Target: TonB-like protein from Flavobacterium (possibly a single domain of it)

Target sequence: MKKNLLLFIFLISSISTIAQKTIEYNGEKINSLDENNNQTGIWKLFDEKNNVLISCEFKGGKLIGDTKFYKNSMLIASFNNDDKLEIYKDSKTIICNYYRKEDNSQTLIDTKGKELDSDVIKYYAQAAEVMPMFYGGVSKLYEFIGNNFNSSGNKGKLKIQFYIDPKGFATQVEIKESTNPKLNDEAIRVMNLLPRWQPAHQGGAFVKCPYIIPITIN

Starting nanobody, numbered sequentially along the chain: QVQLVESGGGSVQAGGSLRLSCAASGQDFLINAVGWFRQAPGKEREGVAALGTLSGFTYYADSVKGRFTVSLDNAKNTVYLQMNSLKPEDTALYYCAASFRPLLSGLLVNKVDYWGQGTQVTVSA

Here is the predicted structure of the unmutated complex.
Amino acid sequence: MKKNLLLFIFLISSISTIAQKTIEYNGEKINSLDENNNQTGIWKLFDEKNNVLISCEFKGGKLIGDTKFYKNSMLIASFNNDDKLEIYKDSKTIICNYYRKEDNSQTLIDTKGKELDSDVIKYYAQAAEVMPMFYGGVSKLYEFIGNNFNSSGNKGKLKIQFYIDPKGFATQVEIKESTNPKLNDEAIRVMNLLPRWQPAHQGGAFVKCPYIIPITIN
Amino acid sequence: QVQLVESGGGSVQAGGSLRLSCAASGQDFLINAVGWFRQAPGKEREGVAALGTLSGFTYYADSVKGRFTVSLDNAKNTVYLQMNSLKPEDTALYYCAASFRPLLSGLLVNKVDYWGQGTQVTVSA
């Protein structure tokens, strides 16, 4: 029942869901979700120039092995199963971990409990701070919107806010600004058709992240 | 749209303390990072401290670690910078900043989405 895109009435809405369970990118099948919507297999995150920043593997929604962080095709850090972060800088290995203080703030501390120097944090952050990204970039996002948006002859400008969740789904769509309310329902409909995105990543975790897009309808 | 309004600047003797406040207003409270920059005369604007609003990650420039503390009061939508053990080289115009970036490192100037107007801090010897 799930094999033929042309013959399955469930498929238009569910094809978008099923087709999004695995991302095909540069000839690779990555960023997969299993039948329970848990992360599975190889996950990779990219910078805006399509260079790999992060590679990790999931089974049943749980990380297995190390998370690897890359910049300029060089391995710059690894986060291992013992909750230890290793940063490879200047031919040295800096061993550290995330530390949550009583006020719920977090920092990185070395093996002596000292906060890392700022240049070490910036070096690691080159790969560990990842923005959400529509696969193919912002031009492909506008192409998607243009191909799916039926203005019915209405014109205007909108500013639309939503979140990309840790699994890459666009959620919580909200019109923040609109010059023509007749466009609002169609804008919400189209944004709810968005395929899975690259999620944001912050220091060893995939995170929910807001995104705001301006749209002009001519 | 987020508006950022700083207060709490002023003059103090070296070794003293000041607390800067930055009140955020507007409907866009879904920012990922807030922080403080400073600019001394003739120098480039530099990041001082930052806080991830959801993650809780903090970042401090090495020159202020152990002396400055950034914090957020979600109920008041207010970001604070507690500055202790002030030195003459801390003299600068201090700016509040906010960004959509999921913060781990300090904010970069070109990655700031919202700026305050700035508040002057002067530390005399």

Every structure and outcome here is a computed prediction, and nothing was measured.

## Y59Q

Y59Q is predicted to be strongly unfavorable for binding. In the starting design, Y59 of CDR2 rests against the target's helical S118 and K122, while the mutant has no reliable pose. Glutamine probably cannot replace the broad surface that the ring offers this helix. The starting design remains the current lead.

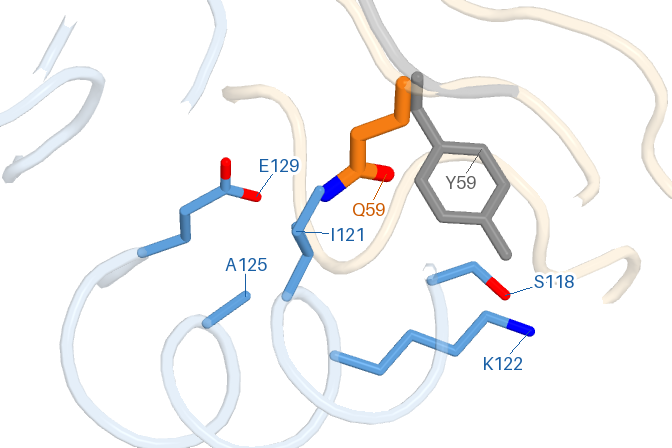
Y59Q near target S118, I121 and K122, with the old side chain gray, the new one orange and target residues blue. Here and below, any dashes link polar atoms that lie close in one sampled model; a bond that most other predictions lack is treated as absent in the text.

## P102W/L103N

Under P102W/L103N, predicted affinity moves sharply downward. In CDR3, P102 packs against target M131 and Q202 and hydrogen-bonds to Q202 through its backbone, while L103 only grazes E129 and Q202. The mutant cannot be placed with confidence. Trading a compact, rigid proline for tryptophan may disrupt the loop, though L103N could also contribute. Neither is kept.

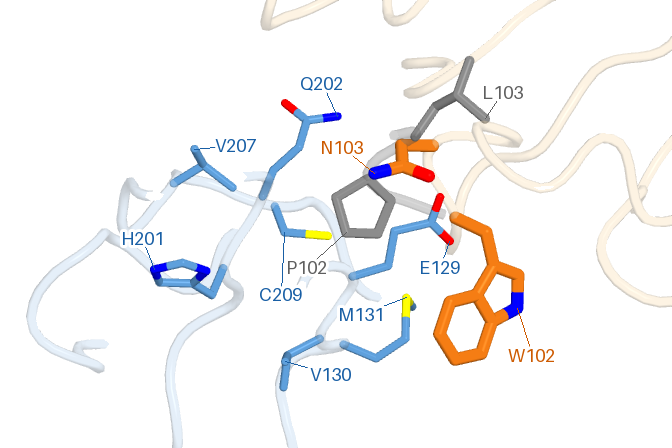
P102W/L103N laid onto the earlier pose, near target E129, M131 and Q202.

## L30W/G56F

If L30W/G56F is tested, it should come out ahead of the current lead. L30 in CDR1 touches target Q161, Y163 and P210, whereas W30 lies on P210 and I212, a nonpolar strand surface suited to an indole. In CDR2, F56 retains the glycine's backbone hydrogen bond with target Q106.

CDR1 also gains contacts nearby: the Q27 backbone bonds to target K159, D28 forms a salt bridge with that lysine, and F29 meets P214. The binder's S55 loses its bond to target Q202. Better seating of CDR1 may explain the gain, but neither substitution is isolated. Both are carried forward.

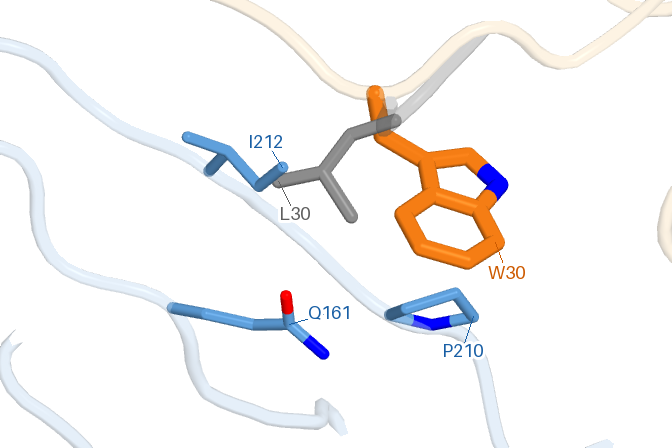
L30W near target Q161, P210 and I212, with the old binder laid onto the new pose.

## F57E

F57E is expected to be very unfavorable for binding. F57 in CDR2 nestles among target Y98, Q106, T107, L108 and I121, and with glutamate no dependable pose emerges. Burying a charge in this largely nonpolar pocket is probably costly. F57 stays.

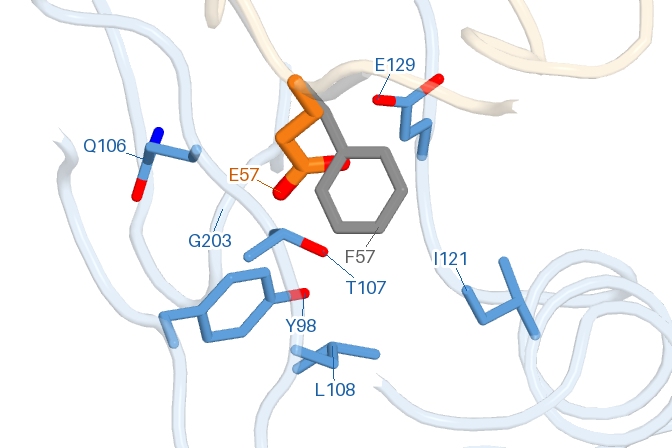
F57E laid onto the earlier pose, near target Y98, Q106, L108 and I121.

## L54R/S105P

With L54R/S105P, modelled affinity falls steeply. L54 in CDR2 contacts target Q202 and C209, while R54 touches P210 instead. The binder's S105 in CDR3 merely brushes target E129, and P105 makes no lasting contact. CDR1 also loses its hold on target K159 and P214. A long, charged arginine or a loop-stiffening proline could be shifting the binder, and both are dropped.

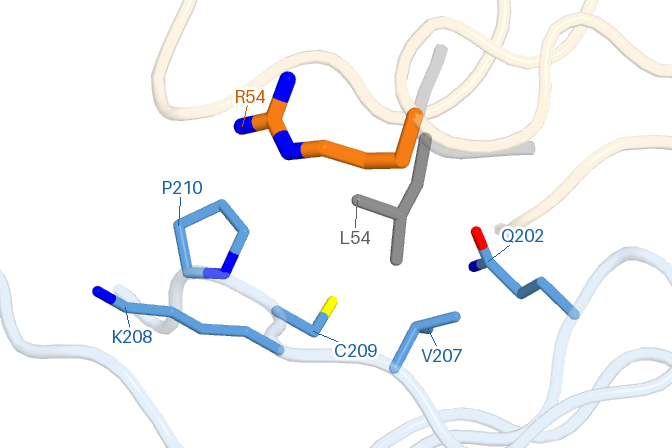
L54R near target Q202, C209 and P210.

## F56Y

F56Y should come out about level with the current lead. Either residue at this CDR2 position makes the same backbone hydrogen bond with target Q106. That bond does not involve the ring, which may be why an added hydroxyl matters little. F56 is retained.

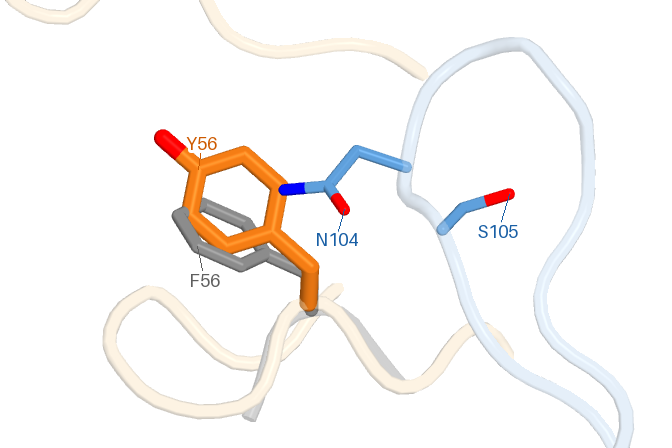
F56Y beside target N104 and S105.

## F57I/L104N

F57I/L104N is computed to be highly unfavorable for binding. It removes both the ring in the pocket around target Y98 and L108 and the CDR3 leucine resting on target A125, leaving no trustworthy pose. Isoleucine is nonpolar, but its branched shape may fill the pocket poorly. Its effect cannot be separated from that of L104N, and neither is kept.

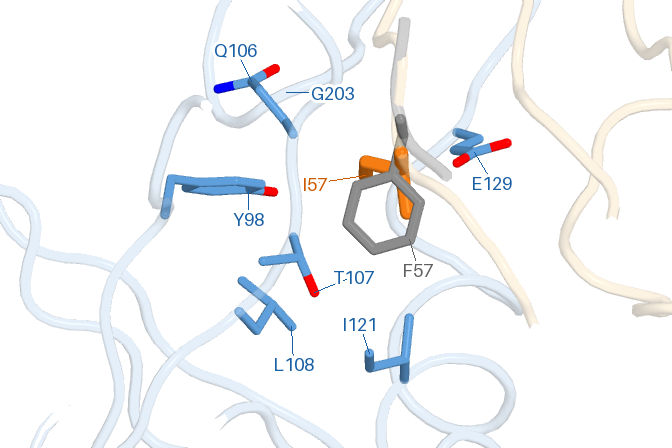
F57I near target Y98, Q106, L108 and I121.

## R101G

Under R101G, predicted affinity moves upward. In the current lead, R101 of CDR3 has no consistent contact with the target, and G101 only skims target M131. So faint a contact hardly explains the gain. Glycine may let the loop settle more easily, or help by removing a bulky, charged side chain with no target partner. R101G is carried forward.

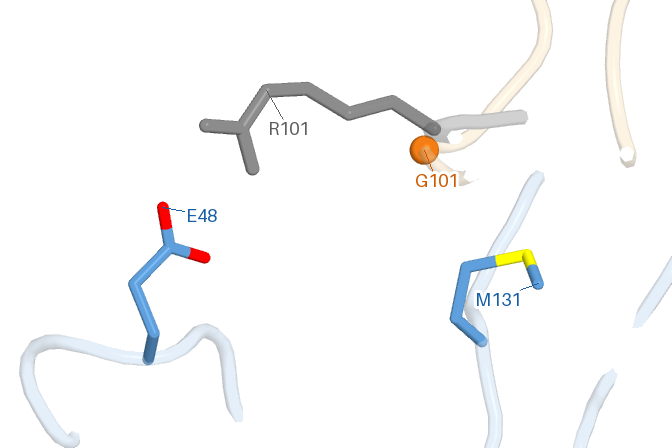
R101G near target E48 and M131.

## G101P

If tested, G101P should fall far behind the current lead. The light touch on target M131 disappears, and the binder's N32 loses a hydrogen bond to target Q202, although Y59 gains contact with target I121. Proline restricts the backbone, so the result fits the idea that this CDR3 position benefits from glycine's freedom. G101 stays.

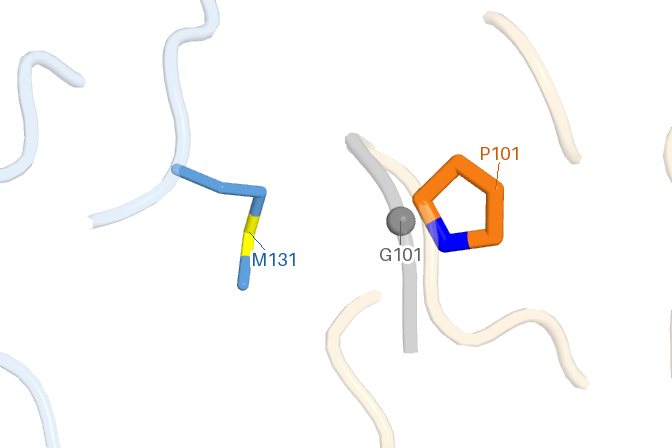
G101P beside target M131.

## W30Y/F57S

W30Y/F57S is predicted to be strongly unfavorable for binding. Y30 keeps the tryptophan's contacts with target P210 and I212. S57, however, exchanges all the pocket packing of F57 for a hydrogen bond to target Q106. The backbone of binder S55 loses its bond to Q106, while that of L103 gains one to target E129. The emptied pocket is the likelier cause, though W30Y may share in it. Both are discarded.

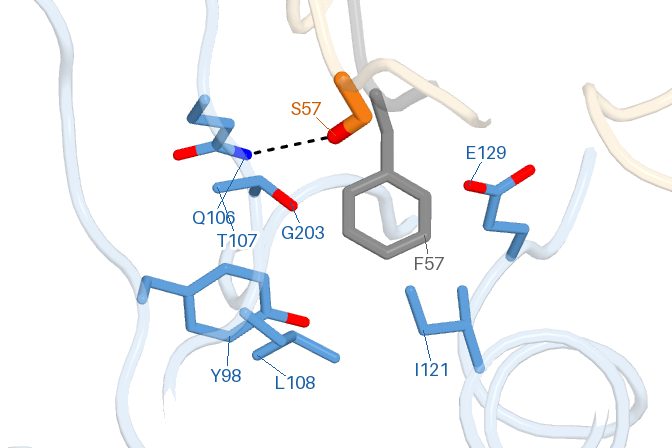
F57S near target Y98, Q106, L108 and I121.

## L104S/G106A

With L104S/G106A in CDR3, computed affinity rises. L104 lies against the target helix at K122, A125 and Q126, whereas the smaller S104 touches only A125. Neither glycine nor alanine at binder position 106 makes a stable contact. Meanwhile, binder L107 comes to rest on target K122, and S55 gains a hydrogen bond to target E129.

Serine may make room for the loop to reseat, or alanine may steady its shape. The pair joins the current lead, with the credit unresolved.

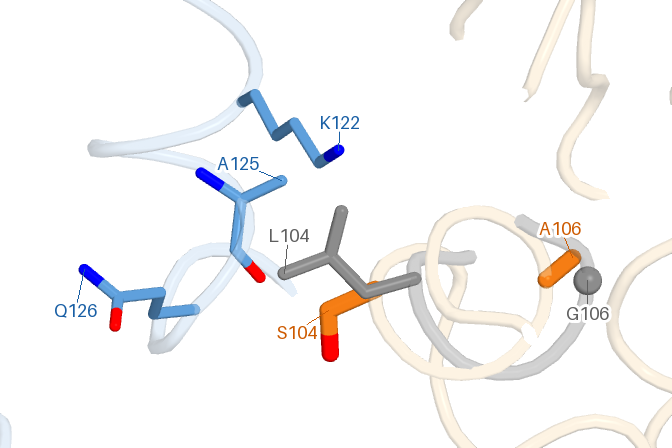
L104S/G106A near target K122, A125 and Q126.

## F29L/F57W

F29L/F57W should come out behind the current lead. In CDR1, L29 loses the contact F29 has with target P214. W57 still occupies the pocket, giving up target T107 but reaching Y124, A125, A128 and E129. Wider contact does not guarantee a better design: the indole may crowd the site, or the loss at P214 may outweigh any benefit. Both phenylalanines stay.

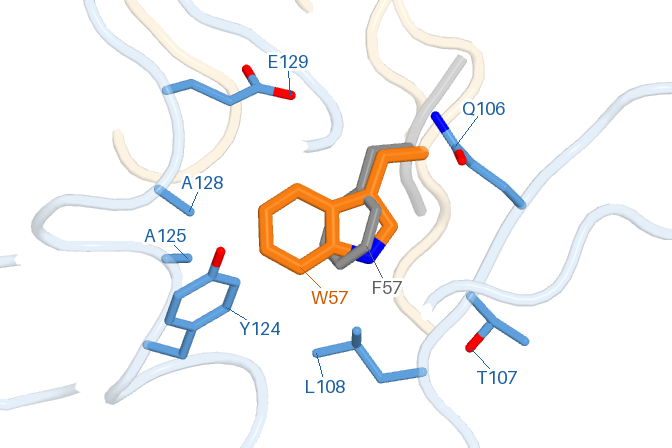
F57W near target L108, Y124, A125 and E129.

## D28E/L107I

D28E/L107I is expected to be roughly neutral for binding. In CDR1, the salt bridge from D28 to target K159 is lost, and E28 only grazes target I212, I213 and P214. In CDR3, I107 packs on target K122 as leucine does, and binder L108 joins it. Either the bridge is worth little or the added packing offsets its loss. The current lead is unchanged.

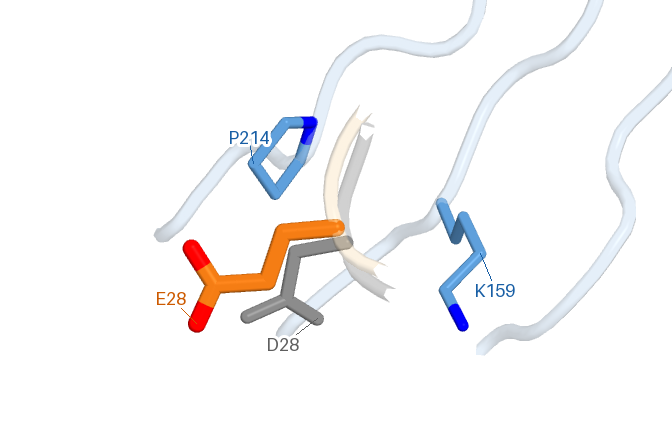
D28E near target K159 and P214.

## D28M/L107D

Under D28M/L107D, predicted affinity drops a long way. M28 has no steady partner, binder Q27 releases target K159, and F29 slides from P214 to Q161, Y163 and P210. D107 still lies against target K122 but forms no salt bridge, and binder S55 loses its bond to target E129. Aspartate may be a poor match for the lysine's hydrocarbon stem, or methionine may unsettle CDR1. Neither is adopted.

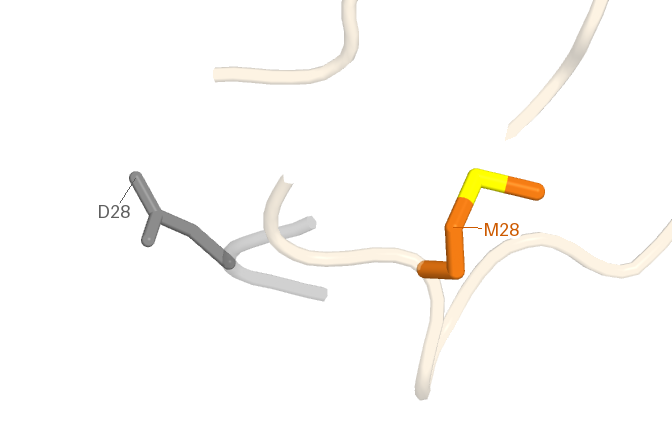
D28M, with the old binder laid onto the new pose and no target residue close enough to be drawn.

## W30L/T58Y

W30L/T58Y should finish well behind the current lead. L30 still touches target P210 and I212, but with a smaller side chain. T58 in CDR2 bonds to the backbone of target Q106 through both its own backbone and its hydroxyl, and Y58 trades these bonds for packing on target S105. Binder F29 and L54 also lose contact with target P214 and P210, respectively. The broken pairing with Q106 is a plausible cause, though W30L may add to it. Neither is kept.

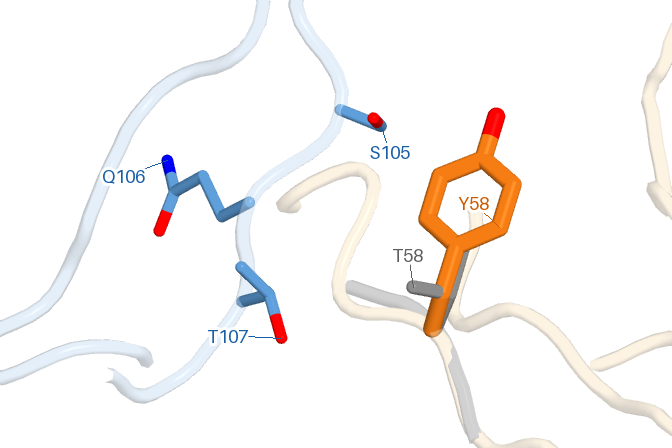
T58Y near target S105, Q106 and T107.

## D28Q

D28Q is predicted to be about neutral for binding. The salt bridge to target K159 gives way to glancing contacts with K159, I212, I213 and P214. As this substitution is made alone, it suggests the bridge contributes little, perhaps because it is exposed to water. D28 stays.

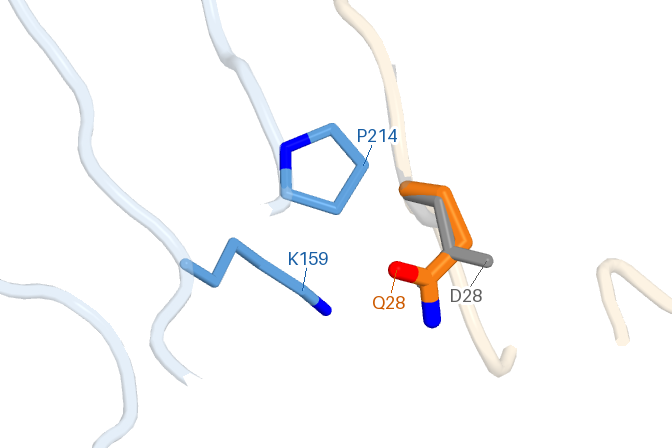
D28Q near target K159 and P214.

## The resulting design

The best design carries L30W/G56F/R101G/L104S/G106A. It is predicted to bind far better than the starting nanobody, with a confidently modelled interface.

Final sequence: QVQLVESGGGSVQAGGSLRLSCAASGQDFWINAVGWFRQAPGKEREGVAALGTLSFFTYYADSVKGRFTVSLDNAKNTVYLQMNSLKPEDTALYYCAASFGPLSSALLVNKVDYWGQGTQVTVSA

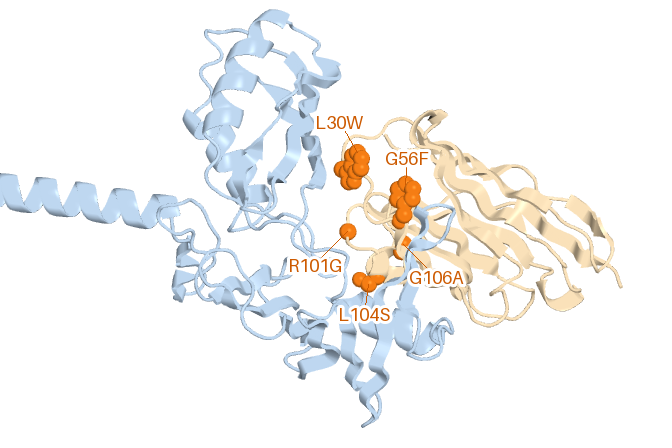
The final complex, with the target pale blue, the binder pale orange and side chains that differ from the start as orange spheres.

## What this target wants

The predictions favor a CDR2 that pairs with the target strand at Q106 through binder residues 55, 56 and 58. Threonine suits position 58, and either phenylalanine or tyrosine suits 56. They also favor Y59 against the helix at target S118 and F57 in the pocket formed by target Y98, L108 and I121. Every mutant replacing F57 fares worse, although only glutamate is tried alone.

In CDR1, they favor aromatic F29 and W30 over target P210, I212 and P214, on evidence from paired substitutions. Position 28 does not need its charge.

In CDR3, they favor glycine at 101, P102 against target M131, the small S104/A106 pair, and leucine or isoleucine at 107 against target K122. The clearest things to avoid are a negative charge at 57, glutamine at 59 and proline at 101. Arginine at 54, tyrosine at 58, tryptophan at 102, proline at 105 and aspartate at 107 are also suspect, though each appears only alongside another substitution.